User: What chemical problem does this site on a lipocalin-like protein from Epilithonimonas pose for an 86-residue minibinder?

Target: MIKFLKKIFSSRNVIVEQSLLGNWKAIEFNDQKIEKVGFIDVNLNFQKEFVEIDTKLNSFGGLVETNSSGNWNLFGSILKTNFGESSAQSEVQFLDSNTIIFTPDPFFNSETVPFSKYVRDQN

Starting binder: MLKYKKGEKLKVKVFAEKTEGGFYEAYAEIYDENGNLLYTMEPAETKSPEKYYLLIKAILEKLGFKIIDEVKLPDENYEIYIQPLN

Predicted starting complex, target first:
């Protein structure tokens, strides 16, 4: 009985992985809107078995670009990511089909970015 | 362009100055180990100097710096000691 109930609850909390697929652009970290800070640009590309992150920083007198990829899995509303020997766990919330919130951000140190918001990149 | 030696310890000062409406004007400066100012970031508006400071740390880590020490100062100011990873 208890195992059956736990299985039912798990299936009720599943966010559809299909909704994450595609390109996303960061618009807010913590209480700072990206347009106001002006020097950080983070883009995500969620694919079926991996996620790519492109970060462009124009800070400290230079431009730094990084690109990395990792595996991801969605368990209910919990996103688990793995980038080599590092992993993260984050709660995902959709405000609408084109806007998501991560708590904490799974692509930065969780202690430094406890909140982030991304919008779907519409070319 | 930042000029520093490999393995050099740098200091980042994070300032917040109270403005109108419960906001702060916040910015950061980075210094080399000899105390020379290397860079000043453009000011940003925030309601939380602490959240701004956390974001500065996140940026420094993404730029390839290791945070080796932190000091919380009076009046919502902070100092961050960093070292390049490479």

Advisor: The site mixes greasy side chains with polar ones, many on loops. A binder has to cover the former without stranding the latter away from water or a hydrogen-bond partner. All structures and outcomes here come from computation, and none has been measured. Each mutant is compared with the parent sequence, meaning the best design so far.

User: Binder A58, on the helix, rests against target F108. What does A58S do?

Advisor: Predicted affinity is lower, and no reliable pose emerges. Serine favors a helix less than alanine does, and its hydroxyl may lack a partner here.

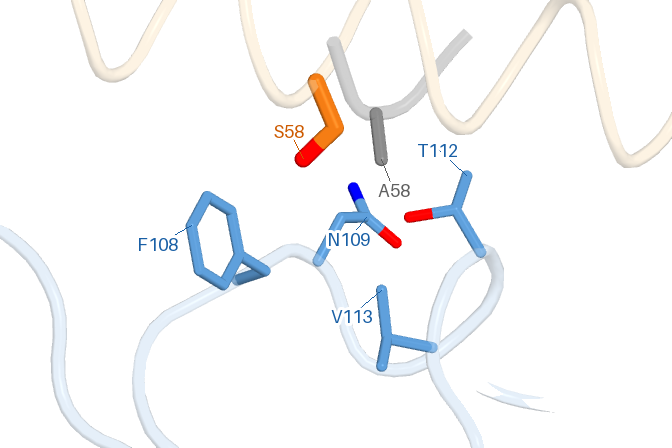
A58S near target F108, N109 and T112, with the old side chain gray, the new one orange and target residues blue. Throughout, dashed lines are the polar contacts of just the one model drawn; the text counts only contacts that most of the models share.

User: Binder T46, on a strand, hydrogen-bonds to target D31 and Q32, while helix residue K51 lies against that aspartate. What about T46R+K51S?

Advisor: The pair is predicted to be harmful, leaving the binding mode uncertain. Losing threonine's short polar reach or lysine's positive charge could matter, but the effects cannot be separated.

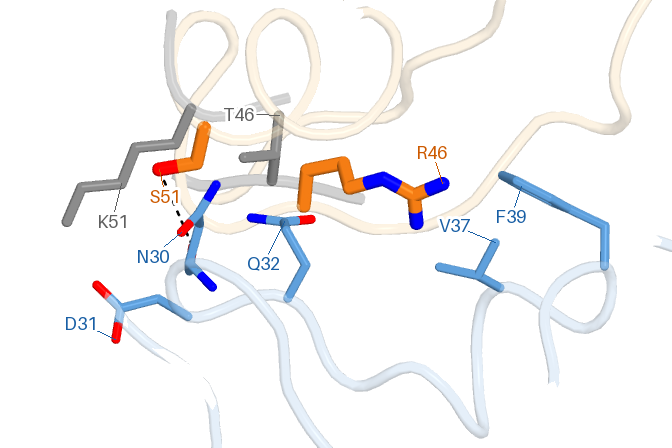
T46R+K51S near target N30, D31 and Q32.

User: M41I+A58D changes a binder loop methionine touching target F39 and F60, plus the alanine beside target F108. How does it fare?

Advisor: Together they are predicted to be harmless, and the parent sequence stays. The pose shifts, with I41 meeting target F39 and L57. D58 touches target F108, N109 and T112 and hydrogen-bonds to the N109 backbone. New contacts may offset those that binder L2, I30 and Y39 lose with target F60.

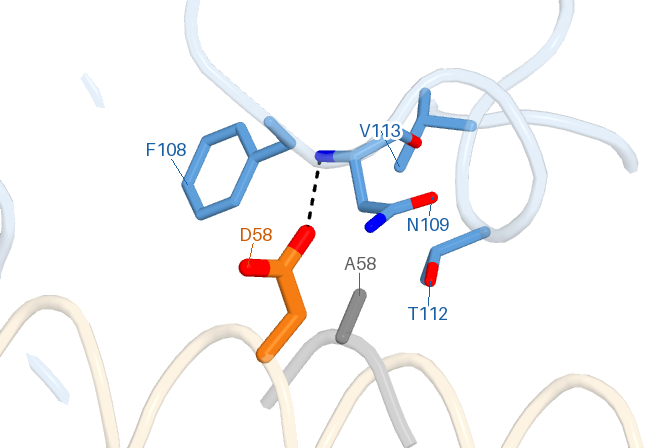
A58D near target F108, N109 and T112.

User: L55, on the binder helix, sits against target F29 and Q32. What happens with L55H?

Advisor: A large predicted loss follows, with no dependable pose. Histidine's polar ring is probably a poor substitute for hydrocarbon beside the target phenylalanine.

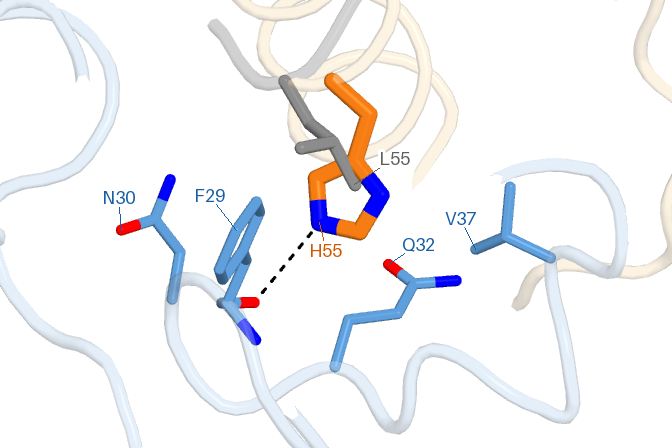
L55H near target F29, N30 and Q32.

User: Binder loop residue L2 touches target F60. And L2F?

Advisor: Predicted affinity is about the same, so it is not kept. F2 still touches target F60 and adds a backbone hydrogen bond to it. Either greasy side chain seems adequate here.

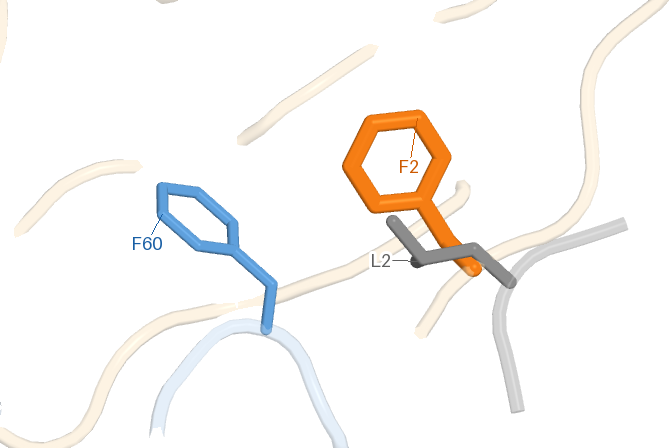
L2F beside target F60.

User: K62, on the binder helix, hydrogen-bonds to the backbone of target F107 and leans on F108. What does K62S give?

Advisor: It gives a predicted loss and an unresolved pose. Serine is probably too short to reproduce lysine's combination of a packing stem and a distant hydrogen-bond donor.

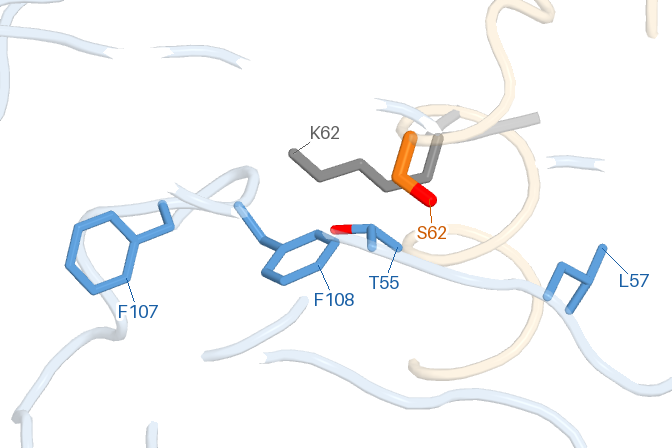
K62S near target L57, F107 and F108.

User: Binder helix residue K57 contacts target T112. How does K57Y compare?

Advisor: Predicted affinity is lower. There is no trustworthy pose to inspect, and the single original contact does not explain why.

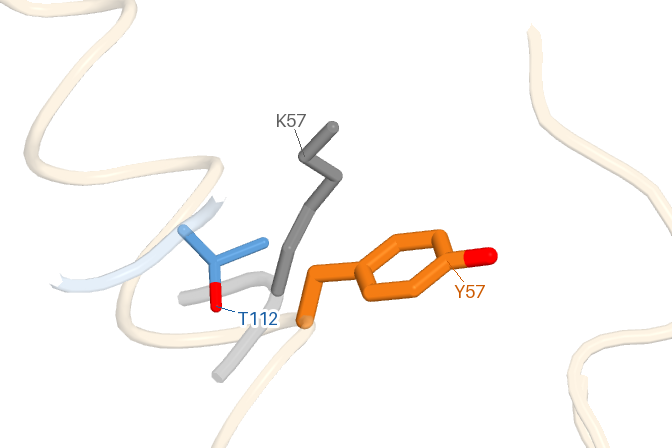
K57Y beside target T112.

User: E45R+K62S combines the replacement beside target F107 and F108 with one at binder strand residue E45, whose backbone hydrogen-bonds to target Q32. What follows?

Advisor: Predicted affinity is much lower, and the placement is uncertain. Since K62S alone costs less, E45R appears to add a penalty, perhaps through charge reversal, as arginine could make the same backbone bond.

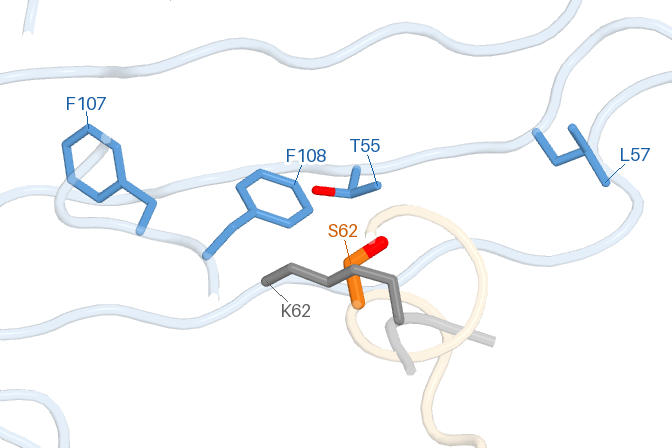
K62S, from E45R+K62S, near target L57, F107 and F108.

User: On the binder helix, L54 touches target T112, and K62 meets target F107 and F108. What about L54E+K62F?

Advisor: This mutant is predicted to be very harmful and has no convincing pose. It puts charge at a hydrophobic contact and removes a hydrogen-bond donor; either or both could be responsible.

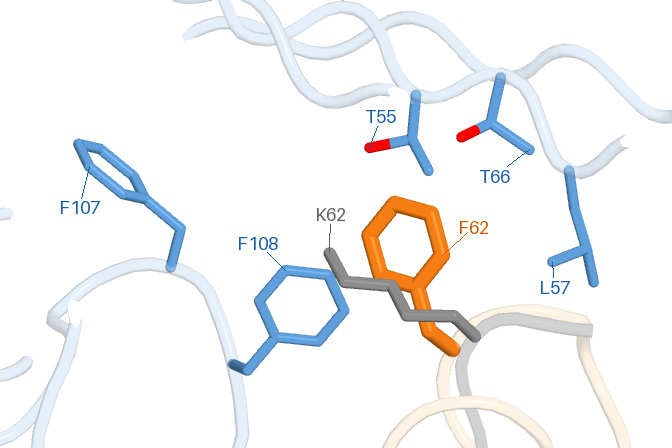
K62F, from L54E+K62F, near target L57, F107 and F108.

User: Back at binder A58, against target F108, what does A58K do?

Advisor: The result is a predicted loss, without a settled pose. Lysine may be too long for this spot. Size cannot be the whole story, though: small serine also loses, while aspartate is tolerated alongside M41I.

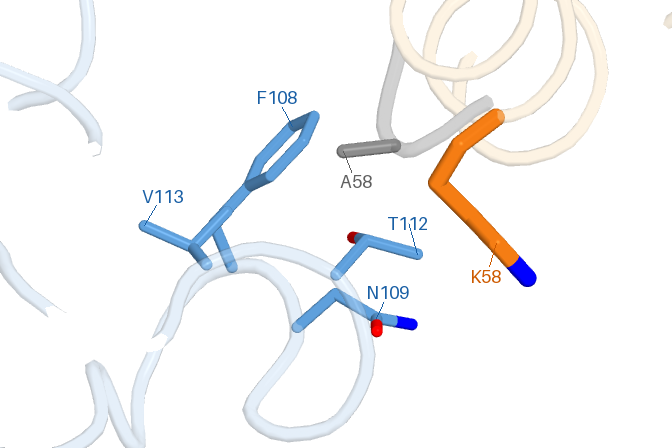
A58K near target F108, N109 and T112.

User: Binder loop residue E42 has no steady target contact, and helix residue E61 only grazes target N109 and T112. What comes of E42P+E61Q?

Advisor: Predicted affinity is higher, and this becomes the parent sequence. Q61 hydrogen-bonds to target N109, which binder A58 now touches too. Binder K62 switches its hydrogen bond from the backbone of target F107 to that of F108. P42 makes no steady contact. Glutamine's amide can both donate and accept hydrogen bonds, and proline may stiffen the loop, but neither replacement can be credited alone.

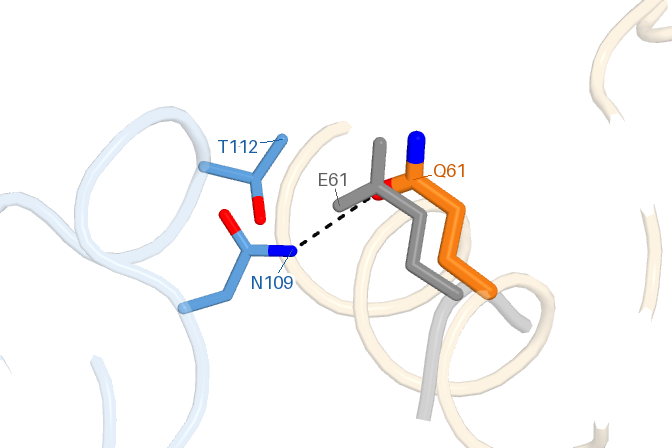
E61Q, from E42P+E61Q, near target N109 and T112.

User: Y39, on a binder strand, lies against target F60 and G61. How does Y39L fare?

Advisor: It is predicted to be harmful. The pose shifts, L39 touches target S59 instead, and binder A28 and I30 lose target F60. The broad tyrosine ring may help hold that target loop in position.

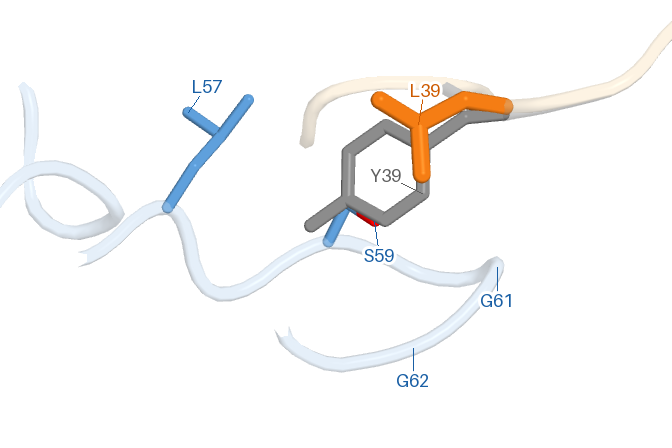
Y39L near target S59, G61 and G62, with the old binder overlaid on the new pose.

User: What about K57R, at the binder lysine touching target T112?

Advisor: Predicted affinity is far lower, and no clear pose is found. The contacts offer no explanation, but preserving the positive charge is evidently not enough.

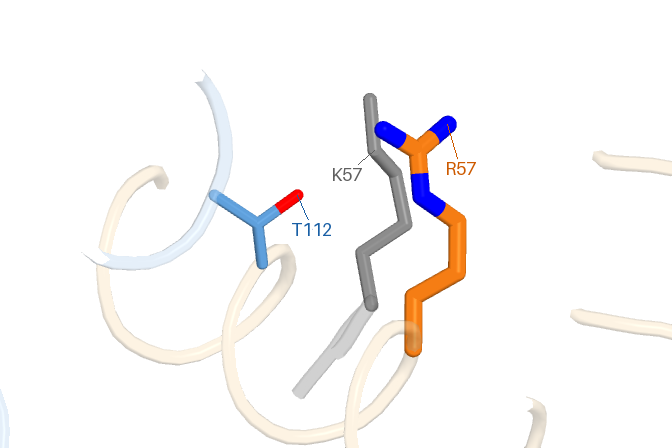
K57R beside target T112.

User: Binder M1 shares a backbone hydrogen bond with target G61, and K57 touches target T112. What does M1L+K57F do?

Advisor: Predicted affinity is essentially unchanged, so the parent sequence stands. L1 only brushes target G62 and L63, while F57 keeps the T112 contact. Lysine is therefore dispensable in this combination, though why phenylalanine passes where tyrosine and arginine lose is unclear.

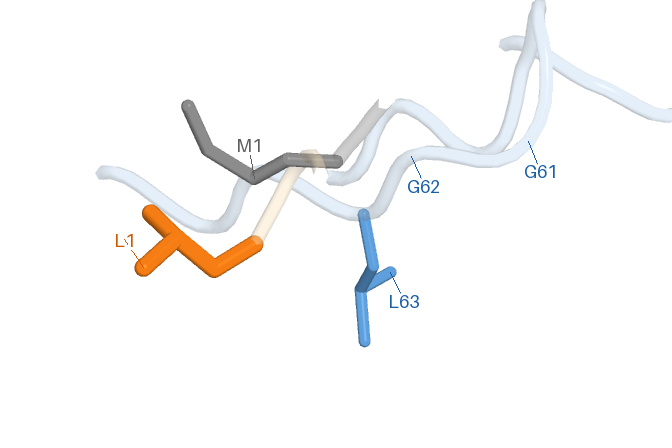
M1L, from M1L+K57F, near target G61, G62 and L63.

User: Binder strand residue I30 contacts target F60. And I30L?

Advisor: That brings a large predicted gain and is carried forward. L30 still contacts target F60, which loses binder A28 but gains binder V12 and a backbone hydrogen bond from the binder Y4 side chain. Leucine has isoleucine's size but branches farther from the backbone, which may let the ring settle more snugly.

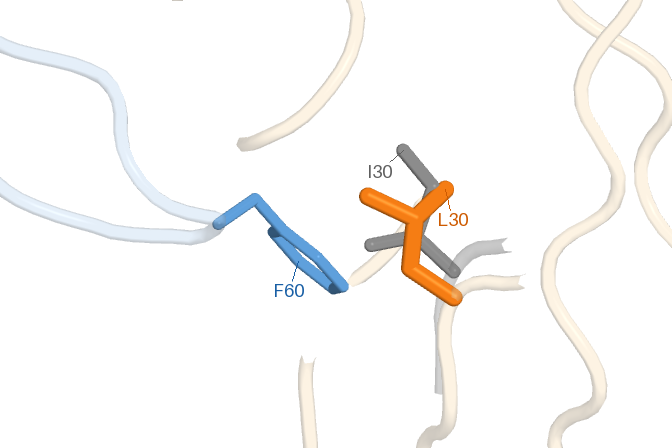
I30L beside target F60.

User: With binder L30 now against target F60, what does L30F do?

Advisor: Predicted affinity is much lower. F30 touches target F60, as does binder L2, but the binder Y4 hydrogen bond and V12 contact disappear. The bulkier side chain probably displaces the target ring, suggesting that shape matters more than added hydrophobic surface here.

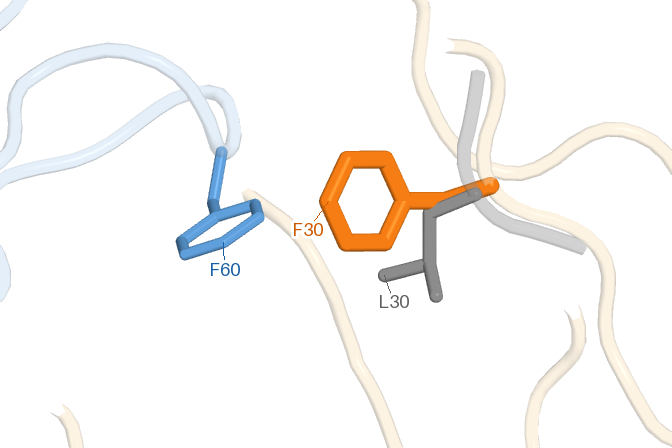
L30F beside target F60, with the old binder overlaid on the new pose.

User: Binder L55 rests on target F29 and Q32. What happens with L55F?

Advisor: It is predicted to be helpful and joins the parent sequence. F55 keeps both contacts and also reaches target I34, F39 and I40. This patch seems to have room for a ring, provided it is nonpolar, unlike histidine's.

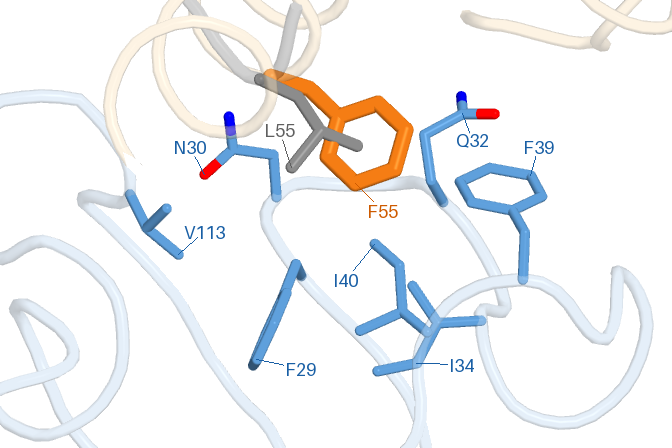
L55F among target F29, Q32, I34, F39 and I40.

User: Binder M41 touches target F39 and F60. How does M41Q compare?

Advisor: It is predicted to be neutral and is not adopted. Q41 keeps target F60, gives up F39 and hydrogen-bonds to S59, plausibly an even trade of packing for a polar contact.

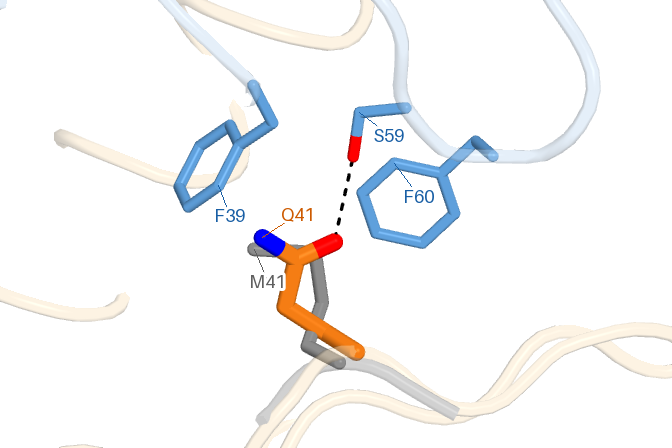
M41Q near target F39, S59 and F60.

User: Which design is best overall?

Advisor: The one carrying I30L+E42P+L55F+E61Q, with a confidently modelled interface and much higher predicted affinity than the start.

Final binder: MLKYKKGEKLKVKVFAEKTEGGFYEAYAELYDENGNLLYTMPPAETKSPEKYYLFIKAILQKLGFKIIDEVKLPDENYEIYIQPLN

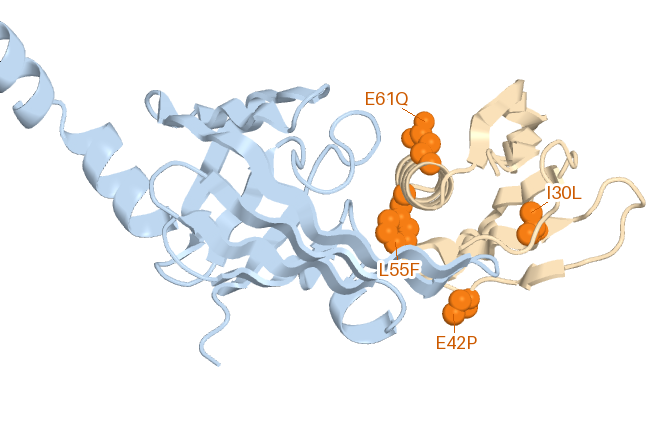
The final complex, with the target pale blue, the binder pale orange and side chains that differ from the start as orange spheres.

User: What does this target want from a binder?

Advisor: The predictions favor a fitted hydrophobic cradle for target F60, formed by binder V12, L30, Y39, M41, I56, I59, L60 and L63, with Y4 bonding to the target backbone. Leucine suits binder position 30 better than isoleucine or phenylalanine, and tyrosine suits 39 better than leucine. The neighboring patch of target F29, I34, F39 and I40 favors a large nonpolar ring at binder position 55.

Around these patches, the predictions favor keeping binder E45, T46 and K51 by target N30 to Q32, and binder L54, K57, A58 and K62 along target F108 to T112. Binder Q61 supplies an amide for target N109, though its predicted benefit appears only together with P42. Binder positions 2 and 41 allow some variation.

The replacements to avoid, by these predictions, are histidine at binder position 55, phenylalanine at 30, serine or lysine at 58, serine at 62, and tyrosine or arginine at 57.